The target is the epsilon chain of ATP synthase, a small subunit of the enzyme's central stalk. The site consists of a short helix, the long loop that follows it and a neighboring strand.

Target sequence: MYLEIVSPEATLFSSDVDSVVVPGANGEFQMLNNHAPIVSLLTAGTVKIHTHSQTHLVFDELHATVVPQADDDKILTVKINSGTVEMKDNKVIVLAD

The starting design is a helical minibinder of 94 residues: LKERVEEIVEDLEEFIERYEENRDDPELFDFYDDVFYASIELLQELQDEYLETGDPELLEIIEEIKKLASKVKNYYEEMEEFEEEEEEEEEEHQ

In silico complex, binder last:
């Protein structure tokens, strides 16, 4: 699926991914391919990007604020204060604050 | 935090220098575990601080550490590849 994370200042992430975990109002939830269309509010927390099958992604070529997870560097992280997520047609857009 | 940044950058640069001088140094395997995980933990702390402050200088620091850590990881992967080739050759000749 394709993930795009956008802040007011820049596009933070734009690539194909295996899955994404977002900090929803009722806790973290995971979005995978063929997930139903959704729009949801996000709270403060971490967007976790699973890239294990995306061997072309190298974290030093990504936006500075995209940081790998310490115990699994194929999980990339972006920290947010709030935002929204929209999924449609296997494309996920996170509007991050 | 500035003292930790300087320490981590120095450690990452030391790994790179030692690998480039002698890629077969067996101590590099243990050194990698210490330096890479420490660098990622620091990046996560800088990530938090950037979220709180919006200071663009933190992005520059994160970029520098990410480039060094990625180079260290790439060298470590090369070390593992050479070790695997040596093990396979020994098994074939035994």
């Amino acid at each position: 699926m394709y993930l795009e994370i956008v802040s007011p200042e820049a596009t933070l992430f734009s690539s194909d991914v295996d899955s994404v975990v977002v900090p929803g109002a009722n806790g973290e939830f995971q979005m995978l391919n063929n997930h139903a269309p959704i729009v949801s509010l996000l709270t403060a927390g971490t967007v976790k990007i699973h890239t294990h099958s995306q061997t072309h992604l190298v974290f030093d070529e990504l936006h500075a604020t995209v940081v790998p997870q310490a115990d699994d560097d194929k999980i990339l992280t972006v920290k947010i204060n709030s935002g929204t997520v929209e999924m449609k047609d296997n494309k996920v857009i996170v509007l991050a604050d | 935090l500035k003292e930790r940044v300087e320490e981590i950058v120095e450690d990452l640069e030391e790994f790179i220098e030692r690998y480039e001088e002698n890629r077969d140094d067996p101590e590099l395997f243990d050194f990698y575990d210490d330096v890479f995980y420490a660098s990622i933990e620091l990046l996560q702390e800088l990530q938090d601080e950037y979220l709180e402050t919006g200071d663009p200088e933190l992005l520059e620091i994160i970029e520098e550490i990410k480039k060094l850590a990625s180079k260290v990881k790439n060298y470590y992967e090369e070390m593992e590849e050479f070790e695997e080739e040596e093990e396979e050759e020994e098994e074939e000749h035994q």

All structures and binding outcomes here are computed, and none has been checked by experiment.

The binder's second helix runs past target A70, P68 and V67 and reaches the strand at target T77 to N81. Its third helix faces target F59, D60, A64 and D73. Each variant is built on the best design so far, called the baseline, and compared with it. Mutations always refer to the binder.

The first variant is E41N+L59I+K66R. Binder E41 only grazes target A70, and L59 rests against target A64. Binder K66 hydrogen-bonds to the backbone of target F59, H63, A64 and V66 while lying along F59, D60 and A64. Judged against the baseline, the variant's predicted hold is far looser. N41 makes no lasting contact, and I59 still meets target A64. R66 keeps the backbone bonds but no longer lies against A64, and binder S70 loses its hydrogen bond to target D60. Arginine's broad tip may fit this loop less well than lysine's compact amine, though the other mutations could share the blame.

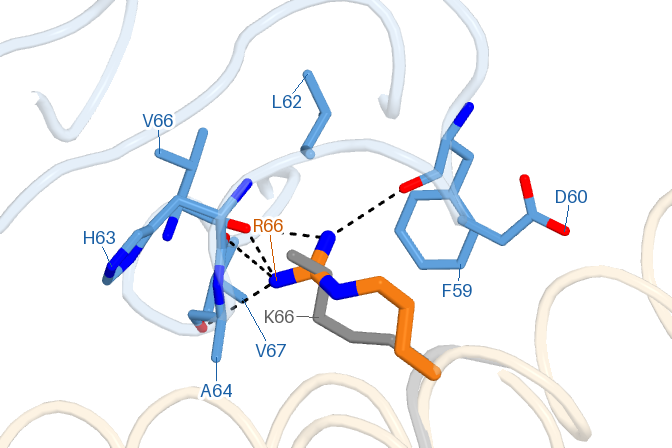
K66R beside target F59, D60, H63, A64 and V66, with the old side chain in gray, the new one in orange and target residues in blue. The close-ups each come from a single predicted structure, whose polar contacts are dashed; the text follows the consensus of the predictions, so the two can differ.

F36W changes a second-helix phenylalanine that just brushes target D73. The mutation is predicted to favor binding. W36 settles against target F59, P68, A70 and D73 and hydrogen-bonds to the A70 backbone. The larger ring probably fills space that phenylalanine leaves open, and its NH supplies a donor that phenylalanine lacks. The gain comes even though binder E77 now sits near the like charge of target D73. F36W becomes the baseline.

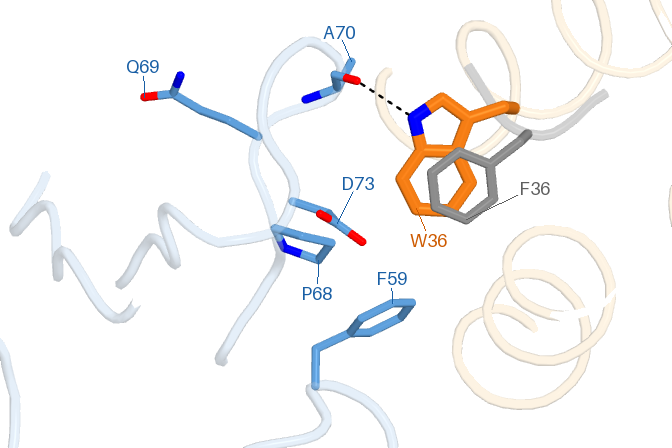
F36W with target F59, P68, Q69, A70 and D73.

L51F+K66L+A69Q alters binder L51, which covers target K79, I80 and N81, along with the loop-binding K66 and A69, which lightly touches target F59. By the model's reckoning, this is a far weaker binder than the baseline. No reliable bound arrangement emerges, so new contacts cannot be read. Leucine cannot donate the hydrogen bonds that K66 makes, which is a plausible cause, but crowding by either enlarged side chain is also possible.

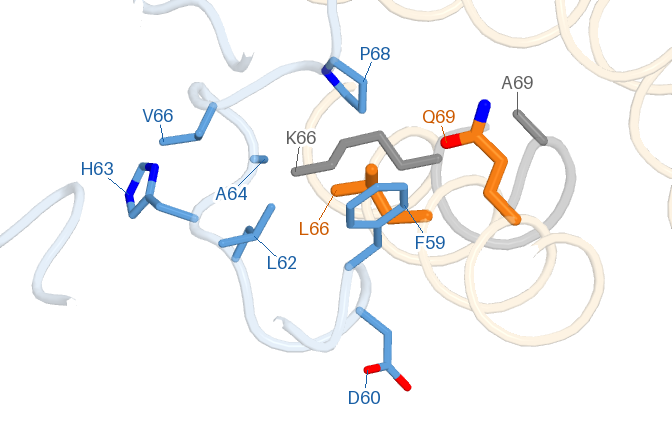
K66L and A69Q near target F59, D60, H63, A64 and V66.

In Y37W+I40L+E77H, binder Y37 starts out against target A70, I40 against P68 and A70, and E77 close to the acidic D73. The modelled hold is looser than the baseline's. W37 spreads to target D71 and D73, L40 also reaches D73, and H77 removes the like-charge pairing. Binder N-terminal to both of these new side chains, W36 trades its bond to the target A70 backbone for one to D73. The added bulk may disturb the tryptophan's seat, and the extra contacts do not compensate.

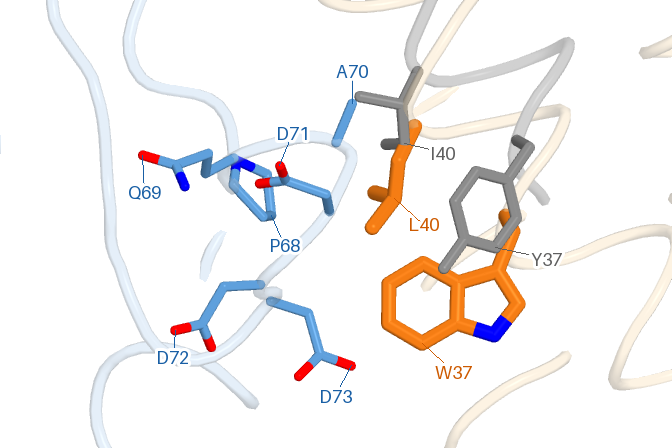
I40L and Y37W beside target P68, A70, D71 and D73.

Q47D+I62L+K66Y replaces K66 together with binder I62, which leans on target A64, and binder Q47. That glutamine hydrogen-bonds to the target T65 backbone and to both backbone and side chain of T77, and it lies against V67 and K79. The combination is predicted to disfavor binding strongly. D47 touches only target T65, L62 skims A64 and T65, and Y66 keeps backbone bonds only to F59 and V66. Binder L59 also leaves target A64, and S70 loses its bond to D60. Weakening the grip on loop and strand at once likely explains the drop.

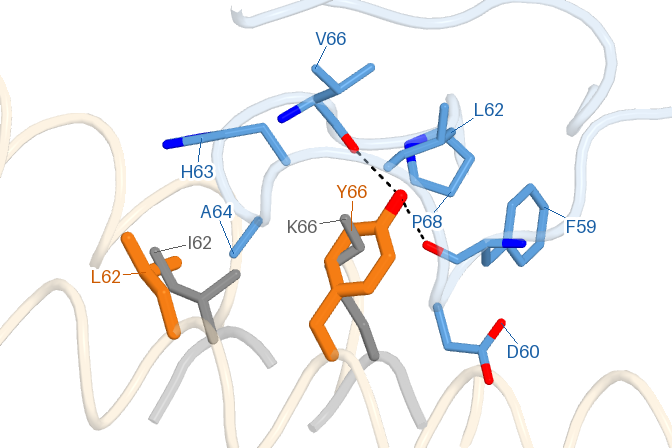
K66Y and I62L near target F59, D60, H63, A64 and V66.

E90S changes a glutamate near the binder's C-terminus that has no regular contact with the target. The model rates it about as good a binder as the baseline. Serine is equally uninvolved, so this charge seems to matter little, and the mutation is not kept.

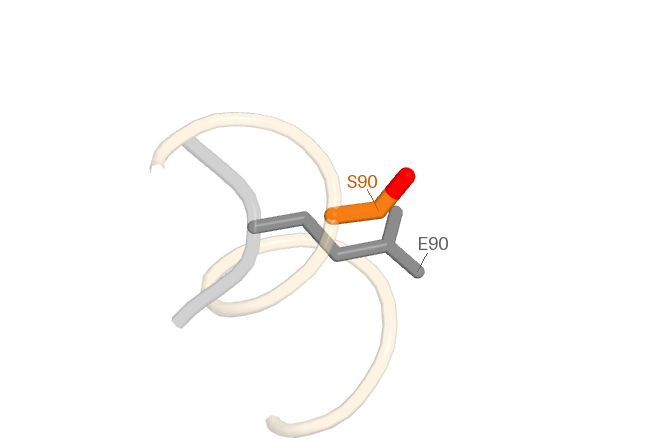
E90S, with no target residue near enough to draw.

Q44N+E45T+I62L involves binder Q44, which has a backbone-mediated hydrogen bond with target K79, E45, which stays clear of the target, and I62, which meets A64. Against the baseline, the predicted hold is firmer. N44 retains the K79 bond and T45 remains out of contact. L62 now covers both target A64 and T65, and binder Y50 also comes to rest on T65. Closer packing around this threonine is a reasonable explanation, though no mutation is tested alone, and I62L also appears in the much poorer Q47D+I62L+K66Y. All three mutations join F36W in the baseline.

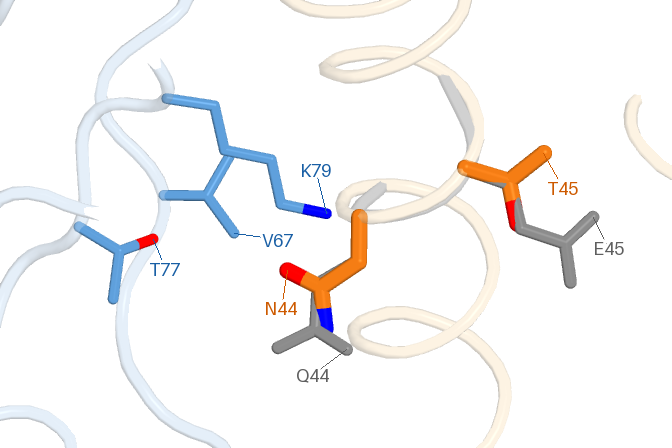
Q44N and E45T near target V67, T77 and K79.

W36F+D48L+K66R removes the tryptophan that lies against target F59, P68 and D73 and bonds to A70. It also replaces K66 and binder D48, which forms a salt bridge with target K79. These mutations strongly disfavor binding in the prediction. F36 merely grazes target D73, L48 touches K79 without pairing charges, and R66 shifts its backbone bonds to F59, D60 and L62. Binder N44 bonds to the target P68 backbone in place of K79, while Y37 and L59 lose their contacts with target A70 and A64. Losing the tryptophan probably costs something, given the F36W result, but the shares cannot be separated.

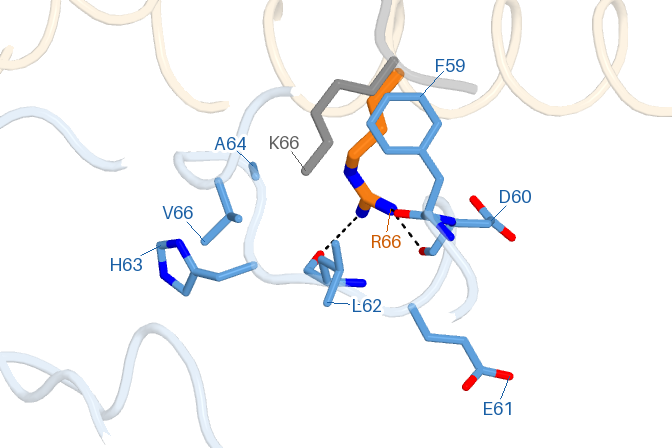
K66R beside target F59, D60, L62, H63, A64 and V66.

L62W+E63D+K66D changes a cluster of binder residues that all touch target A64, with L62 also on T65 and K66 bonded into the loop. The model makes this a far weaker binder than the baseline. It finds no dependable way to dock the variant. Aspartate at binder position 66 would point a negative charge toward backbone carbonyls and target D60, a likely mismatch, and tryptophan may be too large for position 62.

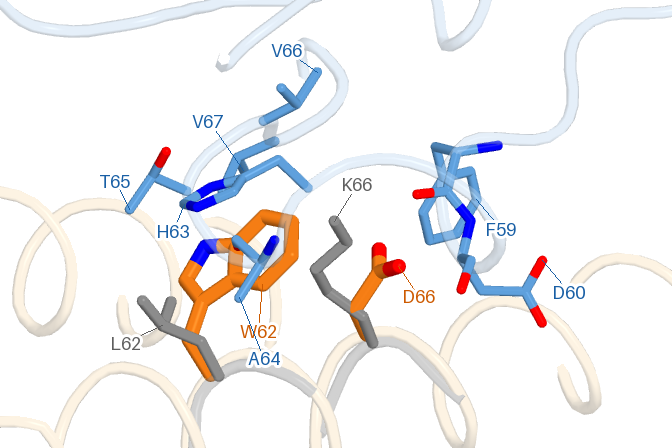
K66D and L62W, overlaid on the earlier design's pose, near target F59, D60, A64, T65 and V66.

Q47V swaps out the glutamine that hydrogen-bonds to target T65 and T77 and lies against V67 and K79. The computed hold is about level with the baseline's. V47 touches target T65 and K79 without those bonds. Binder L51 loses contact with target I80 and N81, and D48 no longer nestles against K79. Hydrogen bonds partly just replace bonds to water, which may be why a small nonpolar group does about as well. The baseline keeps Q47.

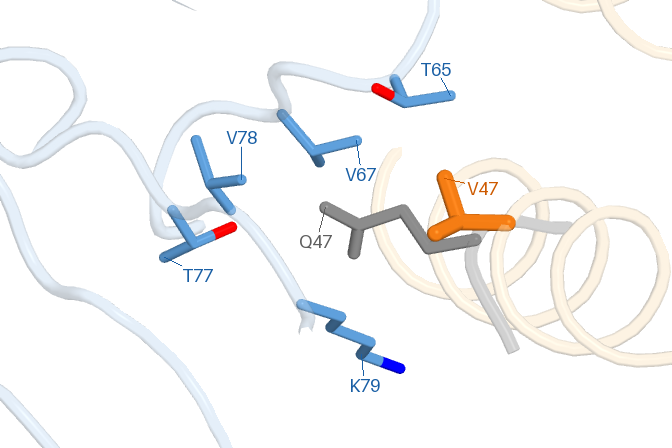
Q47V with target T65, V67, T77 and K79.

In E49L+A69L+E87S, neither binder glutamate engages the target, and A69 sits at the edge of target F59. The predicted influence on binding is neutral. L49 and S87 stay out of contact, while L69 presses against F59. Leucine is a natural partner for an aromatic ring, but the contact brings no evident gain, and the baseline stands.

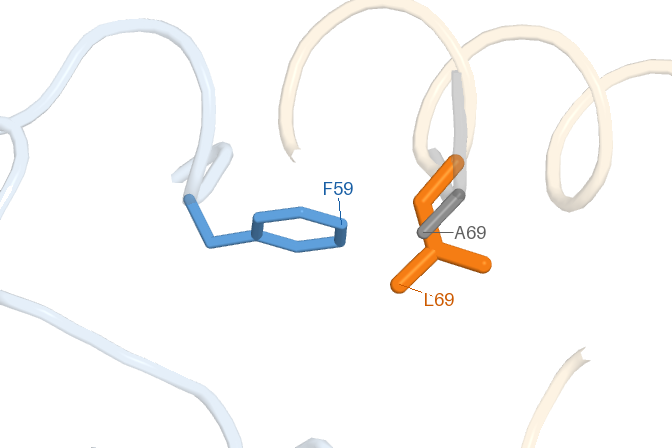
A69L next to target F59.

N44Q+Q47N+L62I restores the starting residues at binder positions 44 and 62, which currently contact target K79 and the A64–T65 pair respectively. It also shortens Q47, the link between target T65 and T77. The model expects a weaker binder than the baseline. Q44 gains hydrogen bonds to target T77 and K79, but N47 touches only T65, and I62 only A64. Since Q47V is tolerated, the lost glutamine bonds alone are an unlikely explanation. Undoing part of the earlier gain may matter, as may a short polar group at position 47 that has no bonding partner.

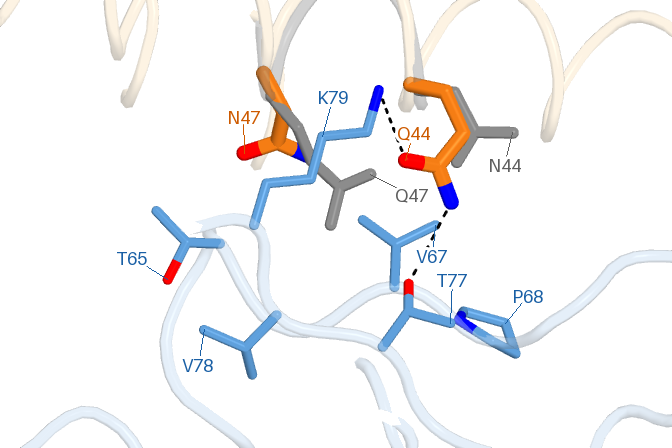
Q47N and N44Q near target T65, V67, T77 and K79.

V9I+N22A+A69L pairs two binder positions away from the interface, in the first helix and a loop, with the alanine bordering target F59. The predicted hold is neither firmer nor looser. I9 and A22 do not engage the target, L69 again meets F59, and binder I40 picks up target V67. Extra packing at position 69 again appears dispensable, and nothing is carried forward.

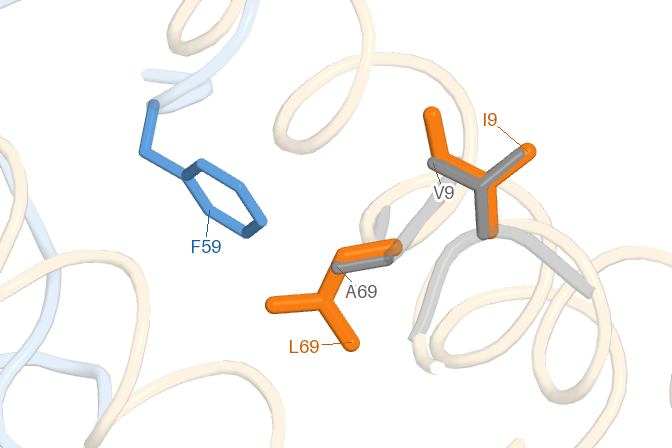
A69L and V9I, with target F59.

E90S is tried again on the updated baseline, where the glutamate still lies outside the interface. Its computed effect on binding is neutral. S90 finds no partner either, consistent with a remote position, and E90 stays.

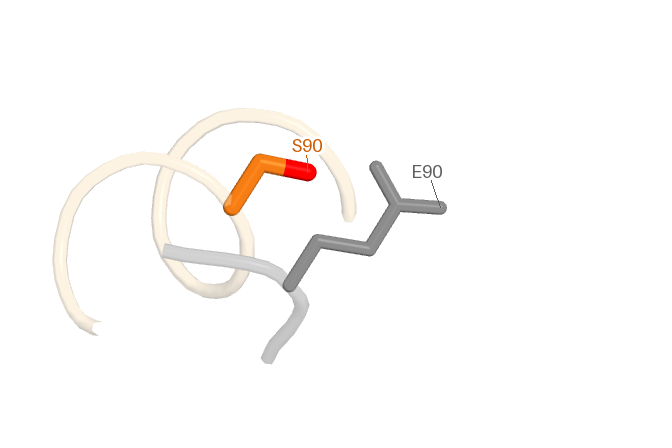
E90S, shown without target residues because none lies close by.

L51S replaces the binder leucine that spans target K79, I80 and N81. By the model's estimate, the variant binds more weakly than the baseline. S51 makes only glancing contact with K79 and N81. Serine is probably too small and polar to cover this strand. Q47V loses the I80 and N81 contacts at no clear cost, so shielding the hydrocarbon part of target K79 may be the leucine's more important job. L51 is retained.

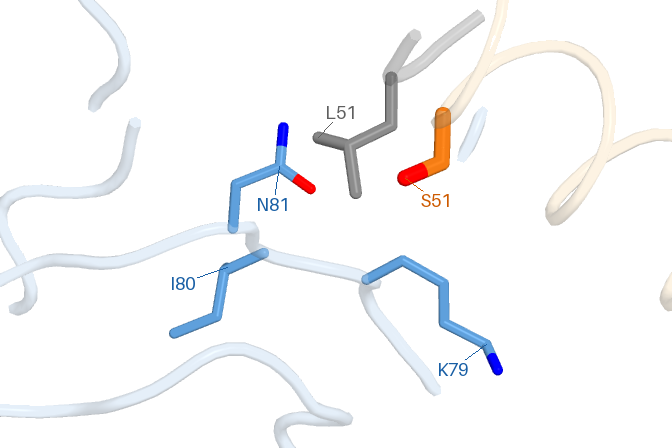
L51S beside target K79, I80 and N81.

L12Q alters a leucine in the binder's first helix that does not reach the target. The modelled hold is about the same as the baseline's. Q12 also makes no contact. Binder K66 loses its bond to the target A64 backbone, a distant change that the contacts do not explain. The mutation is not adopted.

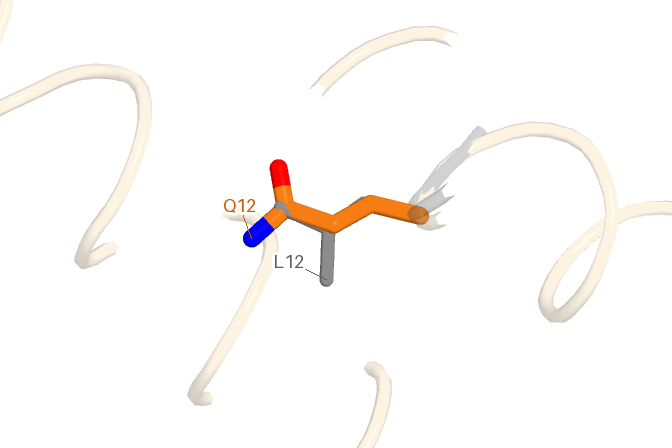
L12Q, with no target residue within drawing range.

The best design overall is F36W+Q44N+E45T+I62L. It is predicted to bind far better than the start, with a confidently modelled interface.

Its sequence is: LKERVEEIVEDLEEFIERYEENRDDPELFDFYDDVWYASIELLNTLQDEYLETGDPELLEILEEIKKLASKVKNYYEEMEEFEEEEEEEEEEHQ

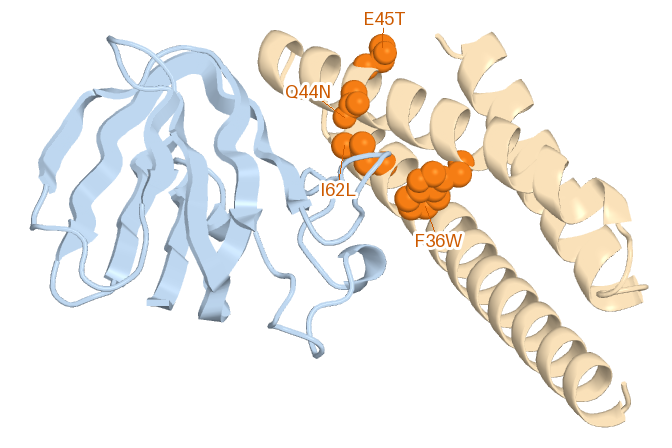
The final complex, with the target in pale blue, the binder in pale orange and the side chains that differ from the start as orange spheres.

For this target, the predictions favor tryptophan at binder position 36, where a large ring can lie against target F59, P68 and D73 and donate a hydrogen bond to the A70 backbone. They also favor lysine at position 66, with its amine among the loop's backbone carbonyls. Every variant carrying arginine, leucine, tyrosine or aspartate there fares far worse, although each includes other mutations. Position 51 does better with leucine than serine over the target's K79 strand. Binder L62 and Y50 against target T65, N44 beside K79 and the D48 salt bridge to K79 all belong to the best design, but their individual value is untested.

Position 47 accepts glutamine or valine, whereas aspartate and asparagine appear only in poorer combinations. The predictions argue for caution with added bulk next to W36 and against disturbing several anchoring residues together. They show no benefit from enlarging position 69 or from changing the remote positions 9, 12, 22, 87 and 90.